Nanobody designs against TusB

The starting design was a 113-residue nanobody (VHH), modelled lying against protein TusB from Endozoicomonadaceae bacterium Pac_P3-11-1, largely by way of its framework. All structures and binding outcomes here were computed, and none came from experiment. Residues are numbered sequentially along each chain, without an antibody numbering scheme.

Target sequence, possibly one domain of the protein: MNTLHIVNKPGSPLALCQRAILPDDGILFIEDGVYCIKENLDDMKNLTQEQSIYCLKTDCQARGIVTIHPHISVIDYDIFVTLSCQYDQVISWF

Starting design: DVQLVESGGGLVQPGGSLRLSCAASESLAKILAMAWYRQGPGEQRELVAVILRNGDTGYADSVKGRFTISRDNAKNMVYLLMSNLRPEDTAVYYCNRAGRGPWGQGTQVTVSS

Modelled complex:
């Protein structure tokens, strides 16, 4: 069973997600959650290369996020909809 | 980790077509998603096409209707057919397990009149 985790802000939502996330899960950063993915953020250390890590393109552009962690995939909304269908469940950490 | 080698890039005129290939070192049959990304000069690497294990596909709005992703599990290959190419499609193209594992060298596509 694979879960897509959605995180919309830094702090507790990310921290709780990191405690719950399993190998082969995915994580998507939206809204203010895209601040978590800046290149110099070391809090991503609990995420492994076994997870797919995404951020929403429009949310990054709206917030001026230009330097992101190299393991993160920038996706648009259409790609997000397709990818969500591959997961058995979606959990939002808002 | 699966090693991936991209090929098939080149120089093409606007309106032209190319087919990119991605050879995988291991079976693709159990991989949840395979994707093509591109990175233009000074830009972030962006996912432009994805194919899921069940065969469903998704495309970024910028390439929808012009690009087609497919895969051949018997040959451990993923393909990207690019049609009606535009100068803004100029980039290094990469295939990857939707951001998991190591990145290959990519293959350069240049669309220029």

The binder's Leu47 made a backbone hydrogen bond with TusB's strand residue Val74 and rested against Ile75 and Ile79, while binder Tyr37 hydrogen-bonded to Ser73. Framework residues Glu46 and Lys64 formed salt bridges with target Lys57 and Asp78, respectively. In CDR2, Val50 and Leu52 leaned on the target helix carrying Thr82, Leu83 and Gln86, and in CDR3, Arg100 paired with target Asp24 and Glu50. Every swap below was in the binder, made on the parent sequence, meaning the best design up to that point.

The Gly101Glu variant looked like a far worse binder than the parent sequence in the prediction. This CDR3 glycine had no steady contact with TusB, and with glutamate the complex could not be modelled reliably. A negative charge may have been unwelcome here, but the contacts did not reveal a cause.

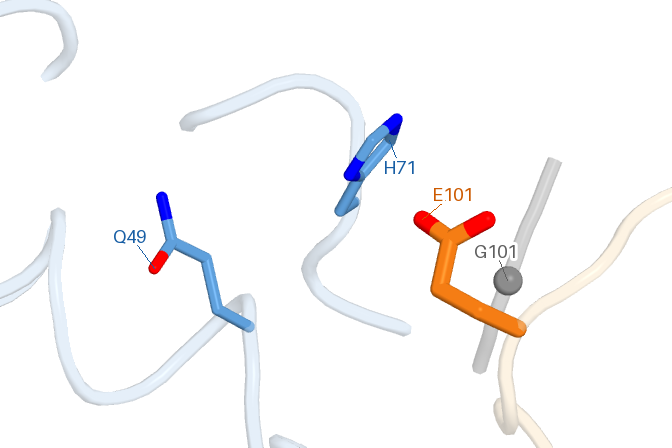
Gly101Glu near target Gln49 and His71, with the old side chain gray, the new one orange and the target's residues blue. Throughout, dashed lines are the polar contacts of just the one model drawn; a bond that most other predictions lack is treated as absent in the text.

In a word, the predicted effect of Asn54Asp was neutral. Neither residue at this CDR2 position held a lasting contact with the target, which probably explained why the added charge mattered so little. The parent sequence stayed.

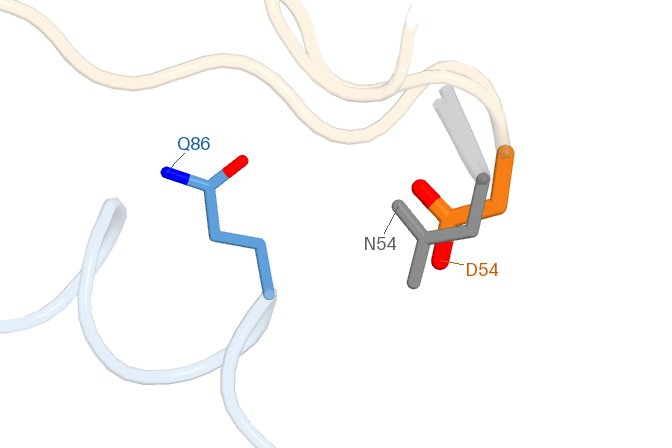
Asn54Asp, shown with target Gln86.

Once Leu32Trp was made, the modelled interaction was preserved at about the parent's level. The CDR1 leucine had only grazed target Asn2 and Gln86, whereas the larger tryptophan lay against Gln86 and Tyr87. There was apparently room for a ring, but it brought no clear gain and was not kept.

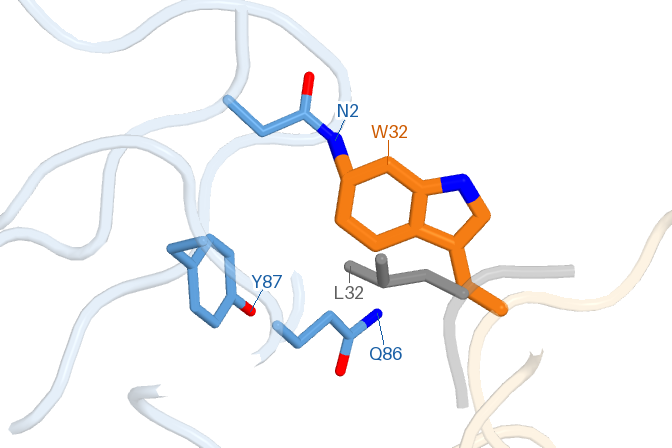
Leu32Trp beside target Asn2, Gln86 and Tyr87.

The Leu32Ala+Asn54Asp variant was predicted to bind worse, and its placement on TusB was uncertain. Since Asn54Asp alone had been neutral, the alanine was the likelier cause. Together with the tryptophan result, this suggested that position 32 needed some bulk, light as the leucine's contacts were.

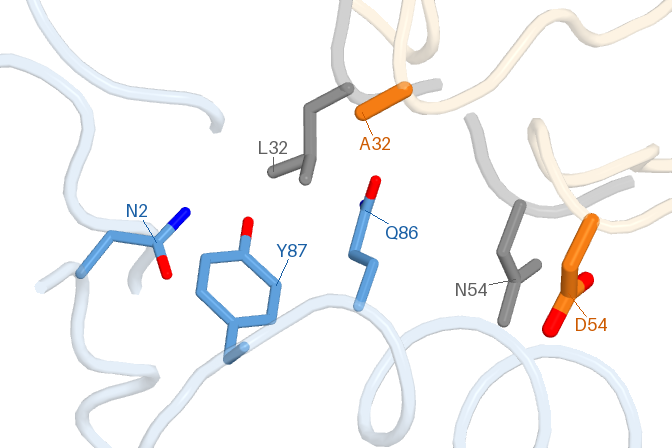
Leu32Ala+Asn54Asp, with target Asn2, Gln86 and Tyr87.

For predicted binding, Ala33Arg was beneficial. The CDR1 alanine had only brushed target Leu83. Arginine reached far enough to hydrogen-bond with target Ser52, Tyr54 and Gln86 and to lie along Gln86, although binder Leu52 lost its contact with Thr82. A long side chain tipped with hydrogen-bond donors seemed well matched to this polar patch, and the variant became the parent sequence.

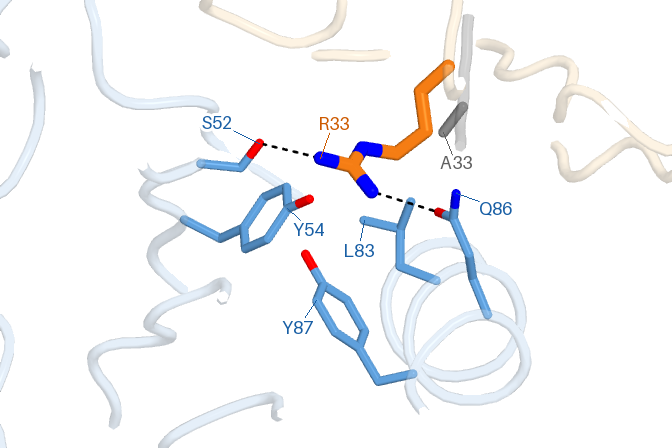
Ala33Arg among target Ser52, Tyr54, Leu83, Gln86 and Tyr87.

The Gly99Thr variant looked like a much poorer binder in the model, with no dependable docking position. The CDR3 glycine had sat in light contact with target His71 and Ser73. A branched side chain may have crowded that approach, or disfavored a backbone shape that glycine adopts easily.

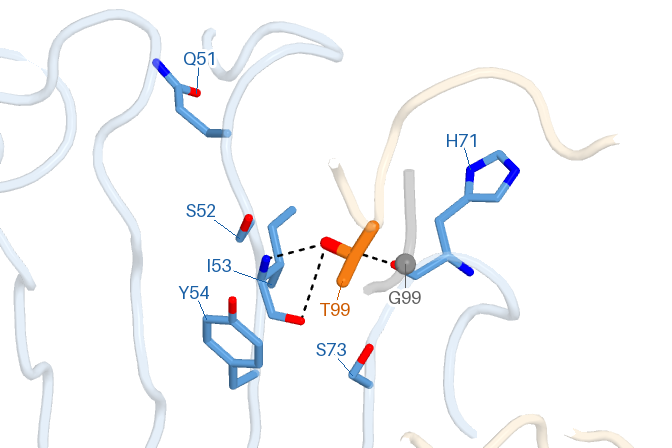
Gly99Thr facing target Ser52, His71, Ser73 and their neighbors.

Summed up in a word, the prediction for Tyr59Trp was worse. The CDR2 tyrosine had skimmed target Asp78 and Ile79, and tryptophan did little more, adding a faint touch on Asp76. Meanwhile, binder Lys64 stopped packing against Asp78, so the bigger ring may have disturbed a useful neighbor.

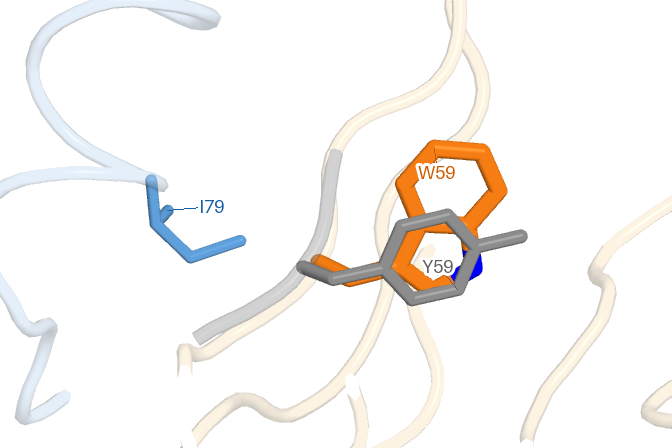
Tyr59Trp next to target Ile79.

With Gly58Phe+Arg100His in place, the computed interaction was severely undermined, and no trustworthy arrangement emerged. In the parent, Gly58 of CDR2 lay lightly against target Ile79 and Thr82, and Arg100 formed a salt bridge with Asp24. Crowding by the phenyl ring or loss of the positive charge could have been responsible, and this variant could not separate them.

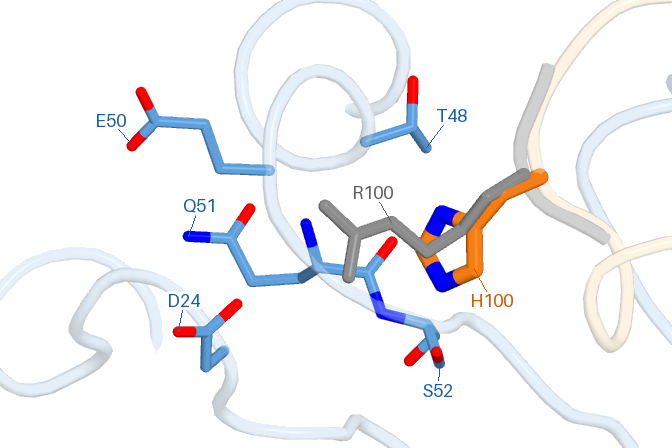
Arg100His laid onto the earlier design's pose, with target Asp24, Thr48, Glu50, Gln51 and Ser52.

The Gly58Asp variant was expected to bind far worse, and it too lacked a convincing fit. Glycine's close approach to target Ile79 and Thr82 probably left little room for a side chain. A carboxylate would also have been a poor partner for Ile79 and the nearby acidic Asp78.

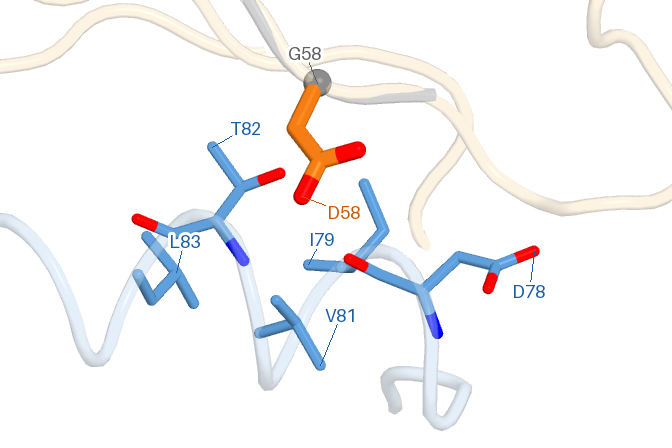
Gly58Asp laid onto the earlier design's pose, by target Asp78, Ile79, Val81, Thr82 and Leu83.

For binding, Ala98Gly+Gly99Ser was predicted to be very harmful. These CDR3 residues had made only glancing contacts, Ala98 with target Ser52 and Ser73, and Gly99 with His71 and Ser73. The variant had no well-defined position on the target. The result echoed Gly99Thr, though the lost methyl group at position 98 may have contributed.

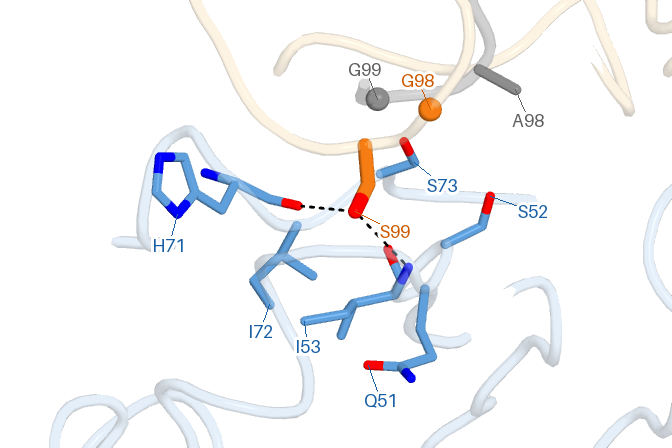
Ala98Gly+Gly99Ser opposite target Ser52, His71, Ser73 and adjoining residues.

The Gly99Arg variant looked, by prediction, like a far weaker binder than the parent sequence. The light contact with target His71 and Ser73 gave way to an unreliable model. A long, charged residue thus fared as badly as the short polar ones, pointing to a need for glycine's small size or flexibility.

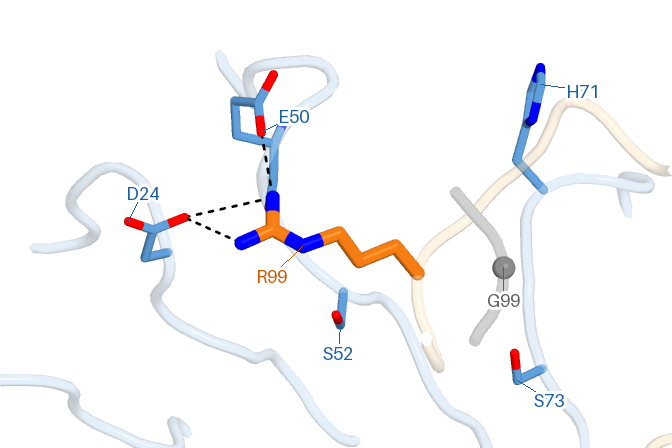
Gly99Arg with target Asp24, Glu50, Ser52, His71 and Ser73.

In brief, Asp56Ser+Gly101Leu was predicted to be far better. Neither original residue had held a steady target contact. Ser56, in CDR2, now hydrogen-bonded to target Gln86 through both backbone and side chain, and Leu101 settled against His71. Binder Gln44 also gained a hydrogen bond to the Val66 backbone, while Arg33 lost its bond to Tyr54. Both swaps made plausible contacts, so neither could take sole credit, but leucine's fit suggested that glutamate's earlier trouble at position 101 was not simply size. This became the parent sequence.

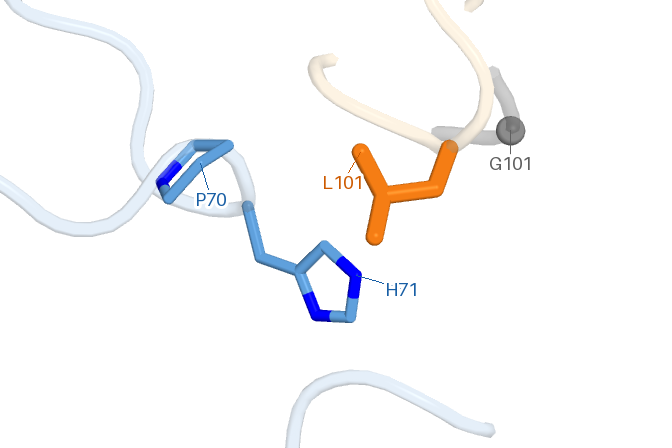
Gly101Leu beside target Pro70 and His71.

Once Leu52Ser was made, the predicted interaction was strengthened. Serine at this CDR2 position kept the contact that leucine had with target Gln86, and the changes lay elsewhere. Binder Ser56 now packed against Gln86, Leu32 met Asp24, and Arg100 hydrogen-bonded to the Glu50 backbone, while Arg33 left Leu83. The smaller, polar residue may have let the loops settle more closely. The swap was carried forward.

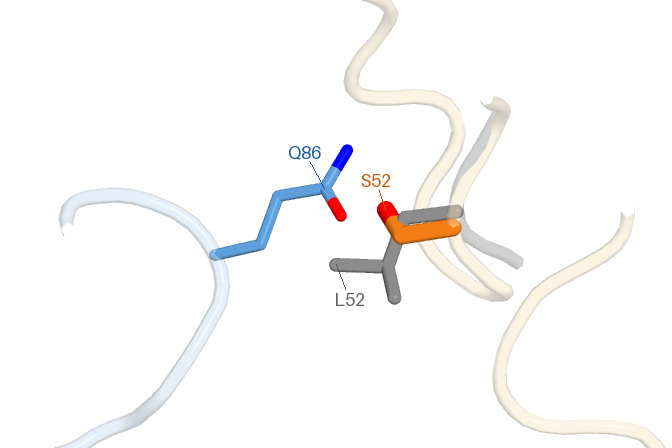
Leu52Ser against target Gln86.

The Lys30Gly+Ser56Glu variant probably bound about equally, according to the model. Position 30, in CDR1, had no regular contact either way. Glu56 kept the backbone hydrogen bond to target Gln86 but lost serine's other contacts with it, and binder Arg100 let go of Glu50. This hinted that the serine side chain was not essential. The parent sequence was retained.

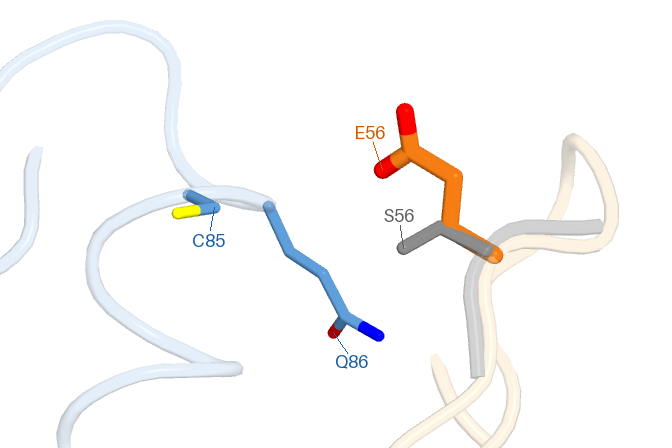
Ser56Glu by target Cys85 and Gln86.

For modelled binding, Gly58Phe was highly damaging. Where glycine had grazed target Ile79 and Thr82, phenylalanine left the binder without a credible fit. The swap was therefore enough on its own to do harm in this parent. With both an acid and an aromatic ring disfavored, lack of space was the simplest explanation.

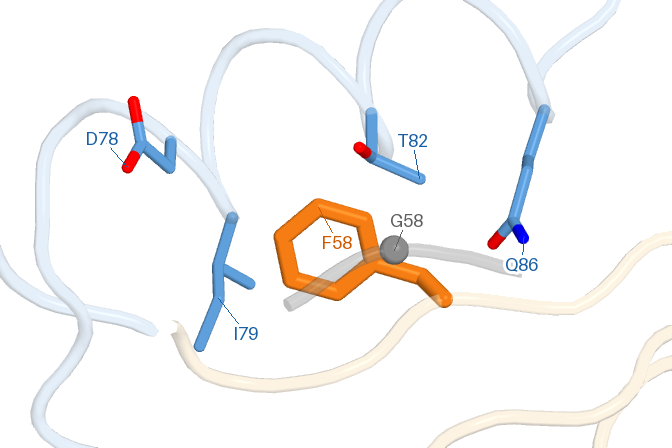
Gly58Phe at target Asp78, Ile79, Thr82 and Gln86.

The Arg100Asn variant looked like neither a better nor a worse binder in the prediction. By this stage, the CDR3 arginine lay against target Gln49 and Glu50 and hydrogen-bonded to their backbone. Asparagine bonded to the backbone of Thr48 and Gln51 instead, suggesting that a neutral donor could serve as well as a charge. The parent kept arginine.

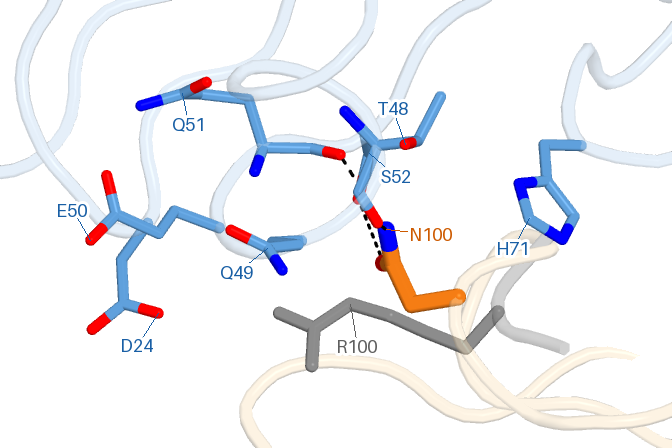
Arg100Asn with target Asp24, Thr48 through Ser52, and His71.

In short, Arg33Asn+Gly99Asn was computed to be far worse. Arg33 had hydrogen-bonded to target Gln86 and rested on Tyr87, and the shorter asparagine scarcely reached them. Asn99 traded glycine's backbone bond to His71 for hydrogen bonds with Pro70, His71 and Ser73. Elsewhere, binder Tyr37 lost its packing on Ser73, the salt bridge from Glu46 to target Lys57 broke, Leu32 shifted from Asp24 to Asn2 and Tyr87, and Asp61 came close to the like-charged Asp76. New local bonds apparently did not make up for the wider disturbance, and either swap could have been responsible.

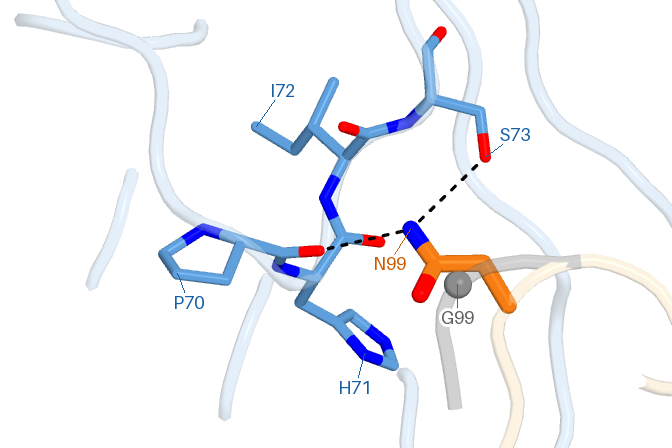
Gly99Asn with target Pro70, His71, Ile72 and Ser73.

The best design overall was Ala33Arg+Leu52Ser+Asp56Ser+Gly101Leu. It had a confidently modelled interface and was predicted to bind far better than the start.

Final design: DVQLVESGGGLVQPGGSLRLSCAASESLAKILRMAWYRQGPGEQRELVAVISRNGSTGYADSVKGRFTISRDNAKNMVYLLMSNLRPEDTAVYYCNRAGRLPWGQGTQVTVSS

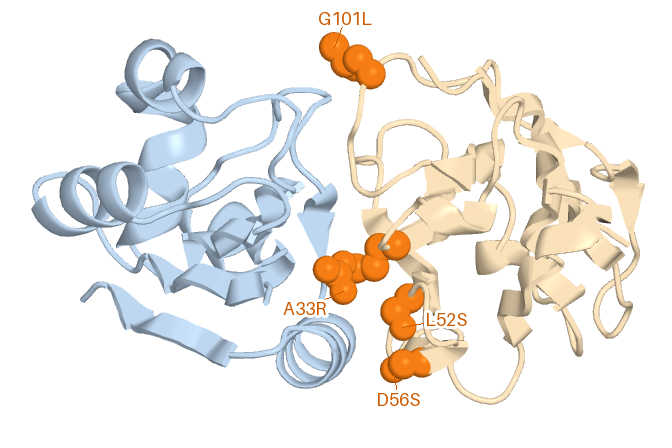
The whole final complex, with the target pale blue, the binder pale orange and the side chains that differ from the start as orange spheres.

Overall, the predictions favored a binder that kept its framework anchored: Leu47 against target Val74, Ile75 and Ile79, Tyr37 at Ser73, and Glu46 and Lys64 opposite Lys57 and Asp78. These contacts persisted from start to finish, although the residues were never swapped. Around target Gln86, the favored set was a long hydrogen-bond donor at binder position 33, a small polar residue at 52 and a backbone hydrogen bond from 56. Position 32 appeared to need at least moderate bulk, and 100 accepted arginine or asparagine as a donor to the target backbone. Leucine at 101 was part of a large predicted gain, though its His71 contact was not evident in the final model. The predictions argued against glutamate at 101, tryptophan at 59 and, most consistently, replacing Gly58 or Gly99, where the binder seemed to pass too close to TusB to fit a side chain comfortably.